# Nanobody mutations against a DUF3297 family protein from Ideonella sp.

This site on the DUF3297 family protein from Ideonella sp. poses a problem of mixed chemistry. Acidic and basic side chains lie among hydrophobic ones, across strands, loops and a little helix. A binder has to cover nonpolar surface while making up for the water it strips from polar groups.

The binder is a 126-residue nanobody (VHH), numbered sequentially along its chain, as is the target, with no antibody numbering scheme. All structures and binding effects described here come from computation, and none has been measured in a laboratory.

Target sequence: MSQDDKTPPPLPDHLSVDPKSPHHVTAVFEHDVGIRFNDKERHDVEEYCISEGWVKVAAGKTVDRKGKPVLIKLKGKVEAFYR

Starting binder: QVQLVESGGGLVQAGDSLRLSCAASGRTSSIHIMAWFRQAPGKEREFVAAIRWSSGRTYYADSVRGRFTISKDNAKNTVNLRMNSLKSEDTAIYYCAASTSANTMAVARAGFFDYWGQGTQVTVSS

Predicted structure:
Amino acid sequence: MSQDDKTPPPLPDHLSVDPKSPHHVTAVFEHDVGIRFNDKERHDVEEYCISEGWVKVAAGKTVDRKGKPVLIKLKGKVEAFYR
Amino acid sequence: QVQLVESGGGLVQAGDSLRLSCAASGRTSSIHIMAWFRQAPGKEREFVAAIRWSSGRTYYADSVRGRFTISKDNAKNTVNLRMNSLKSEDTAIYYCAASTSANTMAVARAGFFDYWGQGTQVTVSS
């Protein structure tokens, strides 16, 4: 099992869990990232942007094993933090 | 590459407790997160609980928080789910899952997990 780095990098304004996204930052994902949306913690956030005020989530829509999840954008207050 | 085997399922009465175990074998050094999902008939697989292996930090669905406890045993590469105060709504096949990703931002999504067990049935009768 892998170990966390002691000093994580600053959390970016825009972040995606998708390794193919230009907003993916591997060093951030070596740490435990939490997201609060409208003051409530979520564990289903695929992408966020703090300055634009949105998250993208997979809303339980049809996803096959070879396809990408369908993401919806939710506008609101976004906070990102390391645990 | 990684094999996950669940055990501990069965038929119990509402209000009872049950303990599930998931043993991981094979190339386990790449695993950062282990989790339990469940699937009731005619429903989609839903998140139950997860544990981040390095820190031991735990994550729970709201429907089970306070009733279920996920824990790990590093020596045995095993994850356990202690289920207390079981309800008929908890009836499902429980799946163990493991991820090579270290992030927990989307840990509640089944597609986040790379490896899955075959499942163990839990039936809670009234």

Each step mutates the incumbent, the best design so far, and is compared with it. The first incumbent is the starting binder, which has no reliably predicted placement on the target.

## Step 1: A to I at position 102, M to Y at position 105

Both mutations put bulkier side chains into the binder's CDR3. With the starting placement uncertain, neither A102 nor M105 has known contacts. As a result of the pair, predicted affinity decreases. The variant also lacks a dependable pose, so contacts cannot explain the result, and the incumbent stays.

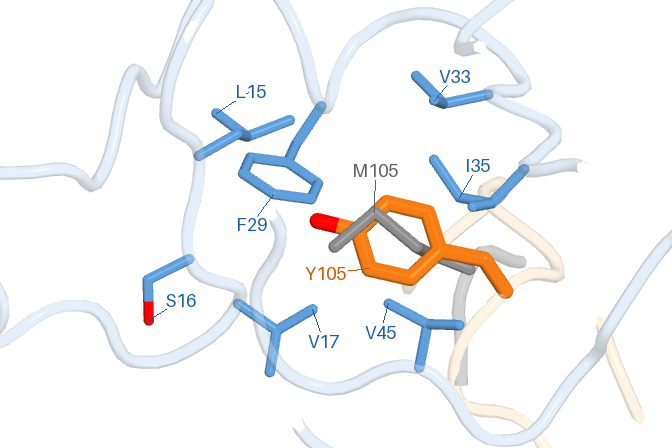
M to Y at binder position 105, with the old side chain gray, the new one orange and target residues including L15, V17, F29 and V33 blue. Dashes in these pictures mark polar contacts in a single prediction; the text follows the consensus of the predictions, so the two can differ.

## Step 2: R to Y at position 57, M to R at position 105

This pair removes a positive charge from CDR2 and adds one to CDR3, again at residues with no assignable contacts. The complex with this variant is predicted to be looser than with the incumbent. Its placement remains unresolved, leaving no structural explanation, and neither mutation is kept.

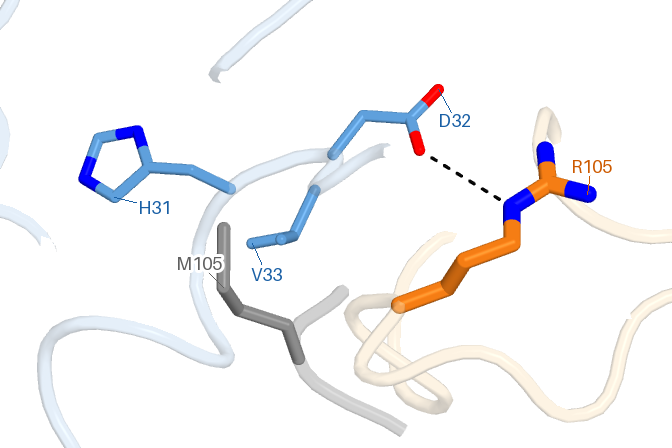
M to R at binder position 105 near target H31, D32 and V33, with the old binder laid onto the new pose.

## Step 3: N to L at position 103, G to Y at position 111

Two CDR3 residues without established partners, a polar amide and a glycine, give way to a branched hydrocarbon and an aromatic ring. On this prediction, the pair would make binding much stronger.

A credible pose now emerges, with binder L103 against target V17 and F29, and binder Y111 against target P69. Burying nonpolar surface at separate spots plausibly anchors the loop, though the credit cannot be divided between the mutations. This variant becomes the incumbent.

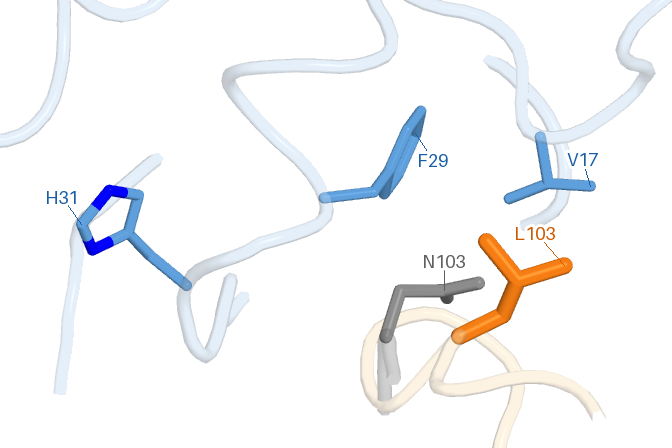
N to L at binder position 103, with target V17, F29 and H31.

## Step 4: A to S at position 108

Binder A108, in CDR3, rests against target H43 and shares a backbone-to-backbone hydrogen bond with it. If serine is engineered in here, the target is expected to find the binder a tighter partner.

S108 keeps both interactions and adds a hydrogen bond to the backbone of target H43. The small hydroxyl probably reinforces the existing pairing without crowding it. The mutation is carried forward.

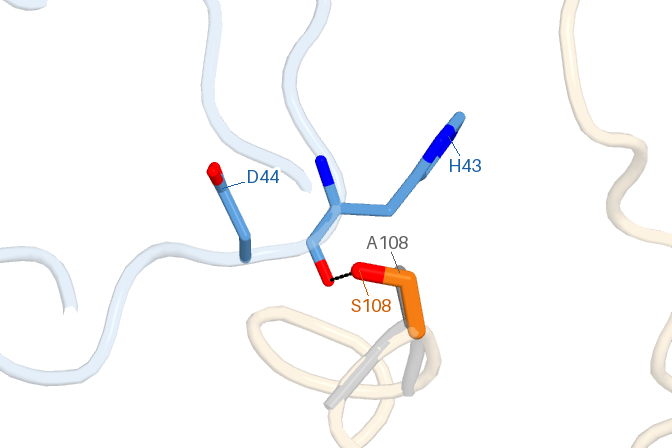
A to S at binder position 108, with target H43 and D44.

## Step 5: Y to E at position 111

In the incumbent, binder Y111 lies against target loop residues K68 and P69. Here is the takeaway for glutamate in its place: predicted binding deteriorates sharply.

The variant cannot be placed with confidence. An acid might seem a good match for lysine, but the ring's broad contact with the proline and lysine apparently matters more than a possible charge pair. Y111 stays.

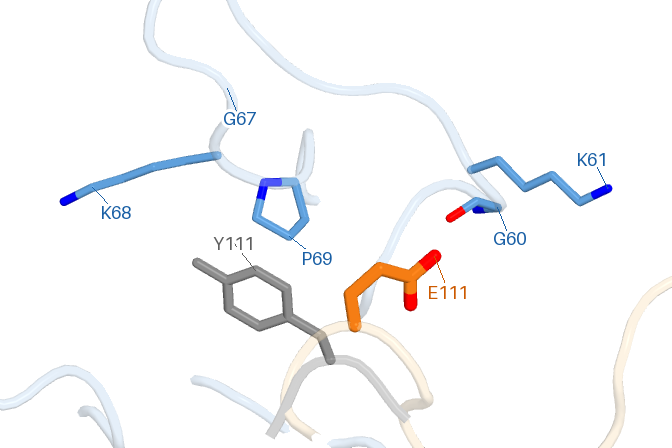
Y to E at binder position 111, with target K61, G67, K68 and P69.

## Step 6: W to L at position 53, Y to G at position 111

Binder W53, in CDR2, has no consistent partner on the target, while binder Y111 covers target K68 and P69. Per the modelling, the pair appears to compromise binding severely.

Neither L53 nor G111 makes lasting contact, and binder R109 no longer leans on target D44. Loss of the tyrosine ring is the likelier cause, in line with step 5, although the tryptophan could help shape the binder. Both mutations are dropped.

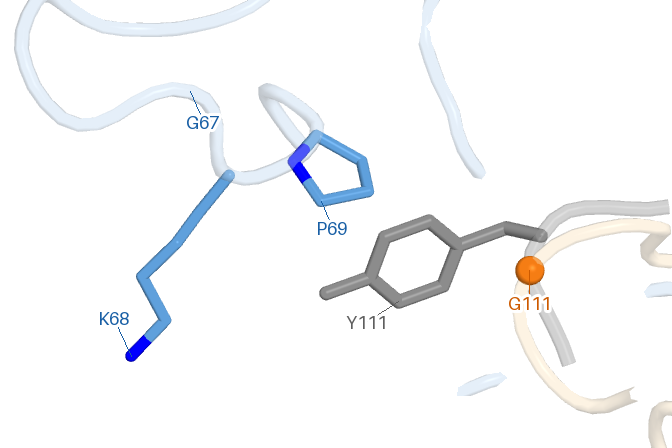
Y to G at binder position 111, with target G67, K68 and P69.

## Step 7: A to G at position 102, S to G at position 108

Binder A102 only grazes target F29, while binder S108 sits against target H43 and hydrogen-bonds to its backbone. With glycine at both positions, computed affinity decreases.

G102 still grazes F29, but G108 keeps only the backbone-to-backbone bond. Binder F47 gains contact with target H43. The missing serine hydroxyl and a floppier CDR3 may both contribute, and the incumbent stands.

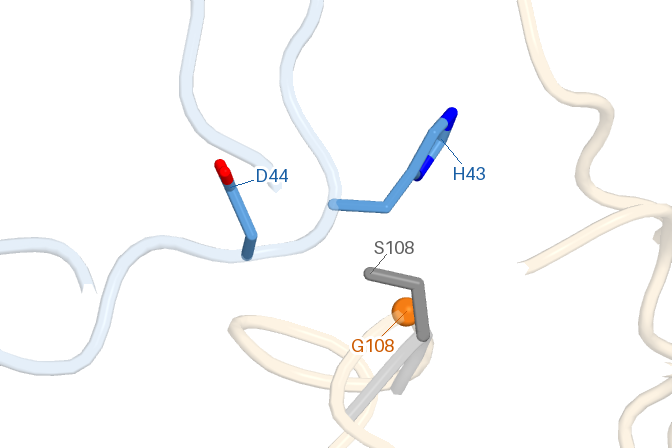
S to G at binder position 108, with target H43 and D44.

## Step 8: A to G at position 106

Binder A106, in CDR3, lightly brushes the target stretch H43, D44, V45 and E46. The complex formed with the glycine variant is likely looser than with the incumbent, according to the prediction.

G106 loses the faint contact with E46 and retains the others. That small difference explains little, but the alanine methyl may also restrain the loop's backbone. A106 is retained.

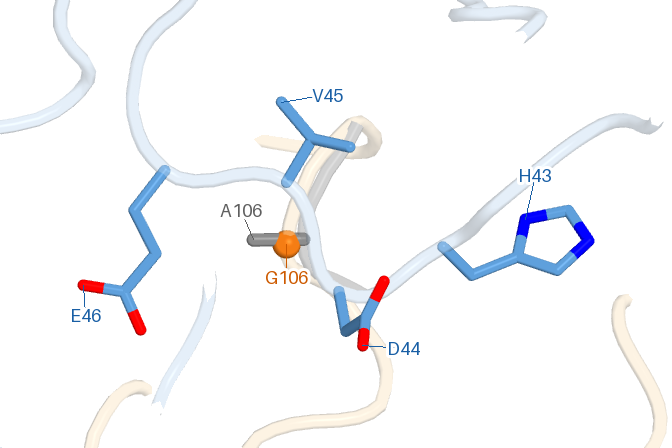
A to G at binder position 106, with target H43, D44, V45 and E46.

## Step 9: A to L at position 106, R to D at position 109

Binder A106 skims target H43 through E46. Binder R109, also in CDR3, lies along target D44 and forms a salt bridge with target E46. On this prediction, the pair would make binding far weaker.

No trustworthy pose remains. Aspartate would put negative charge near those target acids, and leucine may crowd a close-fitting spot. Either could be responsible, and neither is kept.

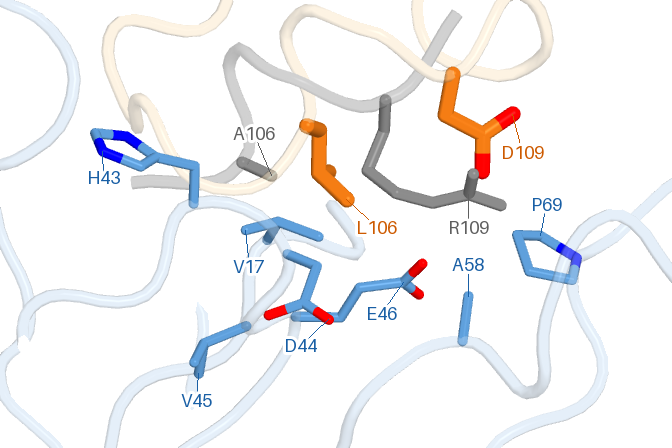
A to L at binder position 106 and R to D at position 109, with target residues including D44, V45, E46 and A58.

## Step 10: A to I at position 106

Here the same lightly touching alanine, beside target H43 through E46, is changed alone. If isoleucine is built into the binder, the target is predicted to find it a looser partner.

I106 presses against target V17 and E46, and binder Y111 gains contact and a hydrogen bond with E46. However, binder R109 loses its salt bridge to E46, and binder F112 loses V17 and E46. The larger side chain seems to win contacts by displacing its neighbors, so alanine stays.

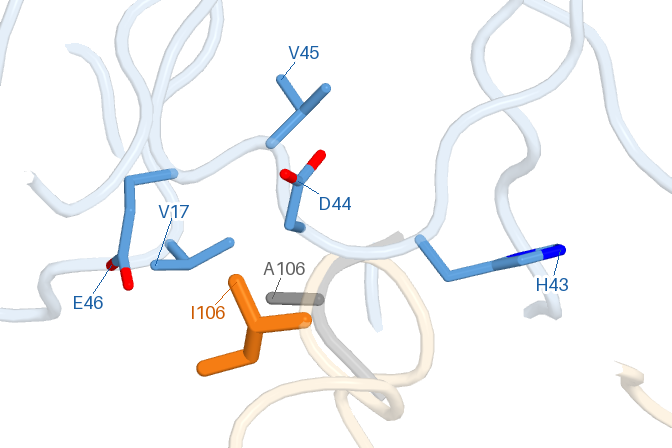
A to I at binder position 106, with target V17 and H43 through E46.

## Step 11: R to Y at position 52, Y to L at position 59

In CDR2, binder R52 hydrogen-bonds to the backbone of target E30 and lies against target D32. Binder Y59 meets target H43 and R83. The takeaway for this pair is that modelled binding deteriorates greatly.

Y52 still touches D32 but loses the hydrogen bond, L59 reaches only H43, and binder V107 loses its contact with H43. Removing a cation beside an acid and shortening an aromatic side chain are both plausible costs. The incumbent is unchanged.

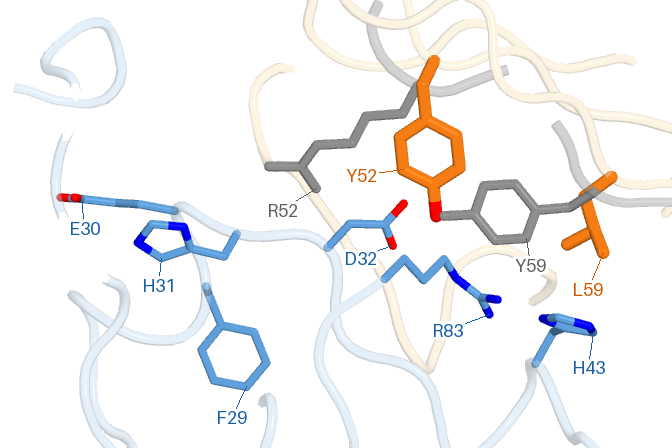
R to Y at binder position 52 and Y to L at position 59, with target residues including E30, D32, H43 and R83.

## Step 12: S to G at position 55

Binder S55, in CDR2, makes only marginal contact with target D32. Per the calculation, glycine here appears to compromise binding.

G55 has no persistent target contact, and binder M105 loses its contact with target V33. Serine may offer the acid a polar neighbor or steady the loop, though the distant change is not readily explained. S55 stays.

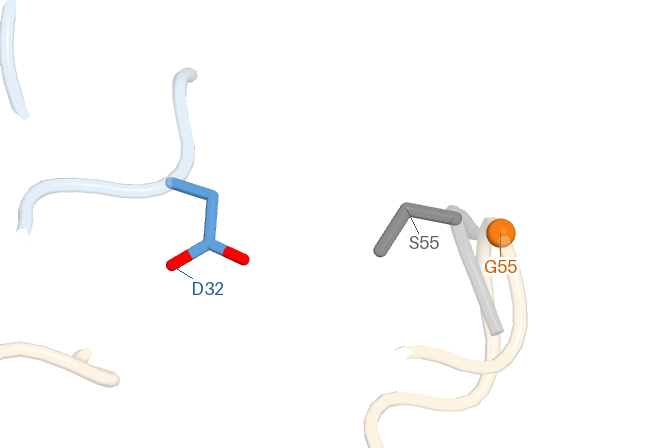
S to G at binder position 55, with target D32.

## Step 13: T to L at position 104

Binder T104, in CDR3, hydrogen-bonds to the backbone of target strand residue V33. As a result of the mutation to leucine, predicted affinity decreases steeply.

The binder's placement becomes uncertain. Leucine is larger and has no hydroxyl, so it probably leaves a backbone group unsatisfied, obstructs close approach to the strand, or both. Threonine is retained.

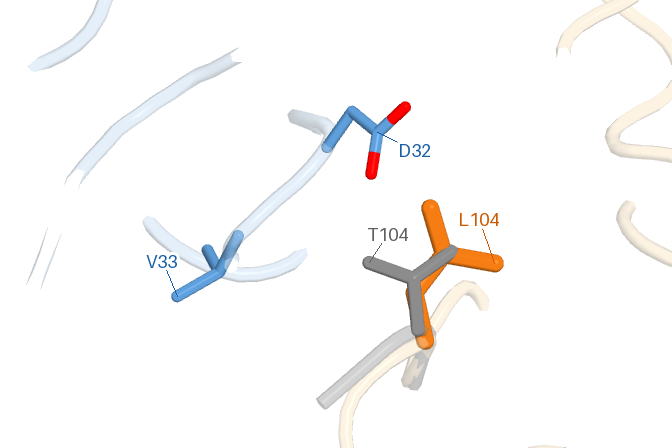
T to L at binder position 104, with target D32 and V33.

## Step 14: S to D at position 55, L to R at position 103

Binder S55 just reaches target D32, and binder L103 nestles against target V17 and F29. The complex with both charged replacements is predicted to be much looser than with the incumbent.

The prediction yields no reliable pose. Aspartate would face another acid, and arginine would bring charge onto a hydrophobic patch. Both look unfavorable, their effects cannot be separated, and the pair is discarded.

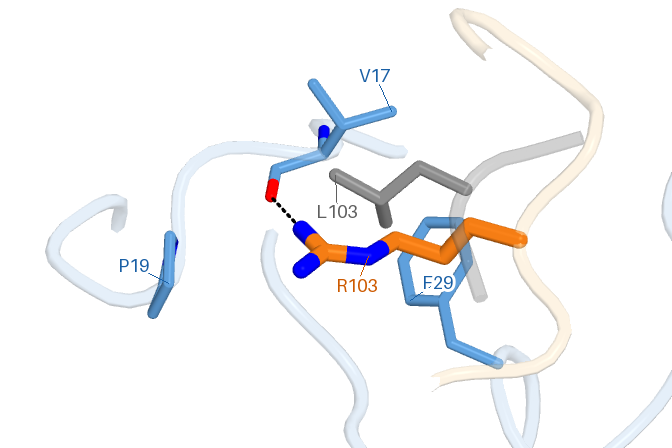
L to R at binder position 103, with target V17, P19 and F29.

## Step 15: R to N at position 57, T to V at position 100

Binder R57, in CDR2, forms a salt bridge with target D32 but also lies against the like-charged target R83. Binder T100, in CDR3, has no regular target contact. On this prediction, the pair would make binding much stronger.

N57 hydrogen-bonds to D32 and sits against both D32 and R83. A neutral amide plausibly serves the acid without repelling the arginine. V100 makes no regular contact either, but could act through loop shape, so asparagine cannot take sole credit. Both mutations enter the incumbent.

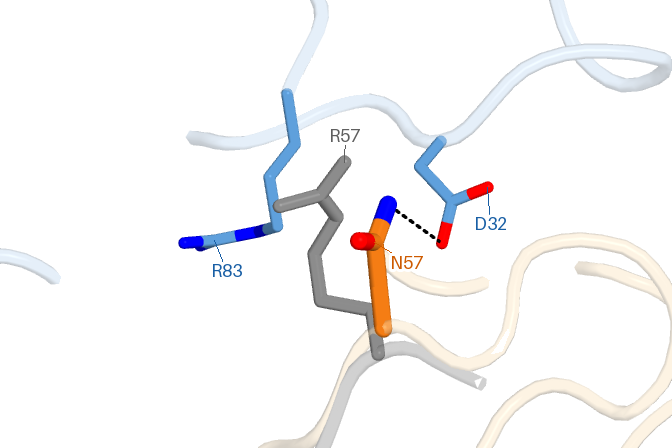
R to N at binder position 57, with target D32 and R83.

## Step 16: T to L at position 104, Y to I at position 111

Binder T104 now touches target D32 as well as hydrogen-bonding to the backbone of target V33, and binder Y111 rests on target P69. If both mutations are introduced, the target is expected to find the binder a far looser partner.

The pose is no longer well defined. Leucine at 104 could account for this alone, as in step 13, so little is learned about isoleucine at 111. Neither is kept.

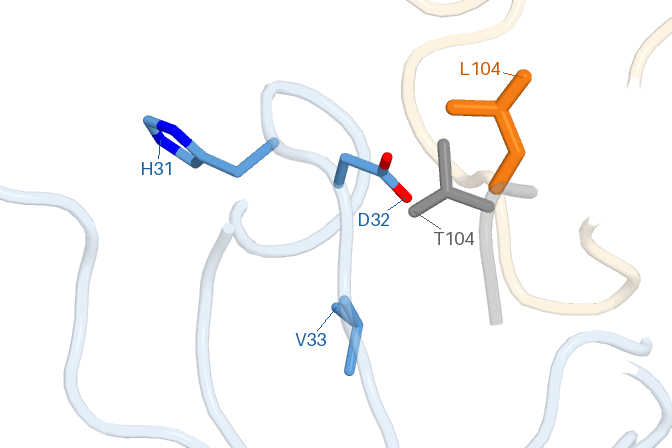
T to L at binder position 104, with target H31, D32 and V33.

## Step 17: A to Y at position 102, A to L at position 106

Both binder alanines make only light contact, A102 with target F29 and A106 with target V17 and H43 through E46. Here is the takeaway for enlarging both: computed binding deteriorates markedly.

Y102 settles against F29, and L106 against V17, D44 and E46. Binder R109 gains a hydrogen bond to the backbone of target G60, while binder Y111 bonds to target E46 and touches target A58. Meanwhile, binder R52, T104 and M105 lose contact with target H31, D32 and L15, respectively. The added bulk seems to shift the binder out of a better fit, and both alanines stay.

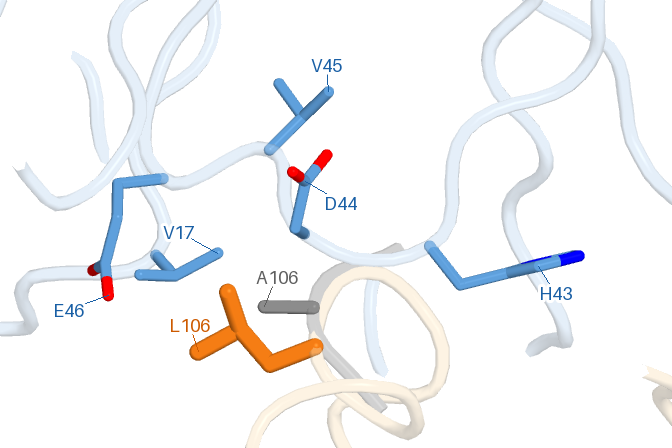
A to L at binder position 106, with target V17 and H43 through E46.

## Step 18: A to L at position 102

Binder A102, at the fringe of target F29, is now mutated alone. Per the prediction, leucine appears to compromise binding.

L102 lies against target E30 and H31, and binder M105 loses contact with target E46. The hydrocarbon ends up beside polar residues and may tug on the rest of CDR3. The incumbent holds.

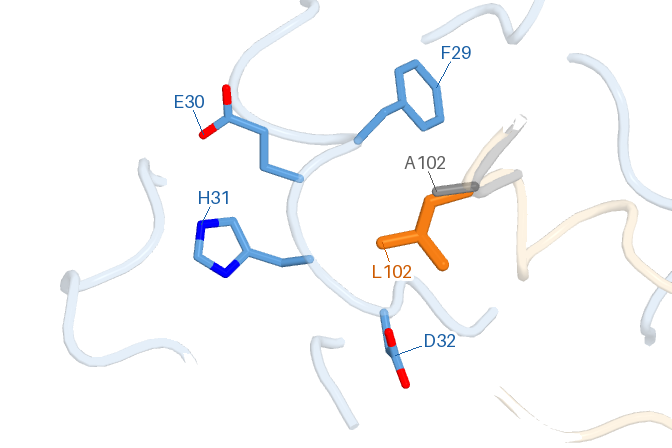
A to L at binder position 102, with target F29, E30, H31 and D32.

## Step 19: N to R at position 57, A to G at position 106

Binder N57 hydrogen-bonds to target D32 and touches target R83, while binder A106 brushes target V17 and H43 through E46. As a result of the two mutations, modelled affinity decreases sharply.

The variant has no dependable placement. Renewed repulsion from R83 would fit step 15, but glycine at 106 is itself unfavorable in step 8, so the arginine's share is unknown. Neither mutation is carried forward.

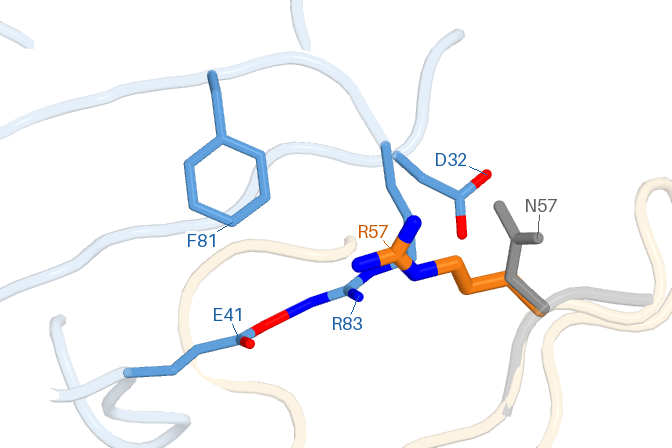
N to R at binder position 57, with target D32, E41, F81 and R83 and the variant laid onto the earlier design's pose.

## The resulting design

The best design overall comes from step 15. It carries R to N at position 57, T to V at position 100, N to L at position 103, A to S at position 108 and G to Y at position 111. It has a confidently modelled interface and is predicted to bind far better than the starting binder.

Final binder: QVQLVESGGGLVQAGDSLRLSCAASGRTSSIHIMAWFRQAPGKEREFVAAIRWSSGNTYYADSVRGRFTISKDNAKNTVNLRMNSLKSEDTAIYYCAASVSALTMAVSRAYFFDYWGQGTQVTVSS

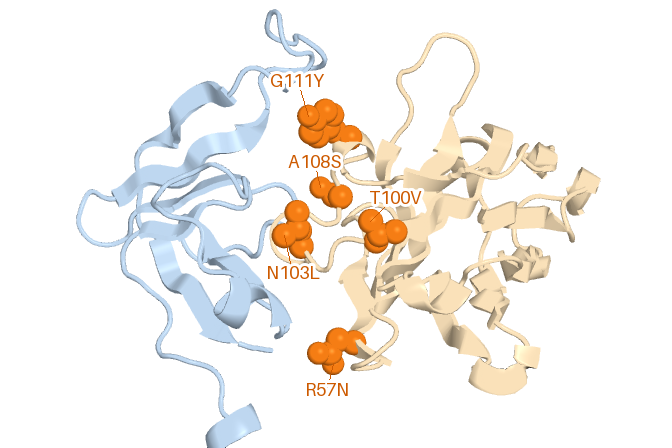
The whole final complex, with the target pale blue, the binder pale orange and side chains that differ from the start as orange spheres.

## What the predictions favor for this target

The predictions favor a CDR3 that combines hydrophobic contact with backbone pairing. Binder M105 is central, lying among target L15, V17, F29, V33, I35, V45, E46 and Y48 and pairing its backbone with V33 and V45, although it is never mutated alone. Nonpolar L103 and F112 also cover target V17, and aromatic Y111 covers target P69. Small hydroxyl side chains suit binder positions 104 and 108, which bond to the target backbone at V33 and H43. Binder V107 adds backbone pairing with H43.

Around this core, the predictions favor matched polar groups. Binder R52, S55, N57 and Y59 converge on target D32, with a neutral amide apparently suiting position 57 beside target R83. Binder R109 pairs with target E46. The binder's framework residues E44 and D62, untested here, form salt bridges with target K61 and K40.

The modelling argues against placing like charges together, putting charge on the hydrophobic patch, giving up the ring at binder position 111 or introducing leucine at 104. At binder positions 102 and 106 it favors alanine: larger side chains gain contacts at the expense of others, and glycine at 106 also fares worse.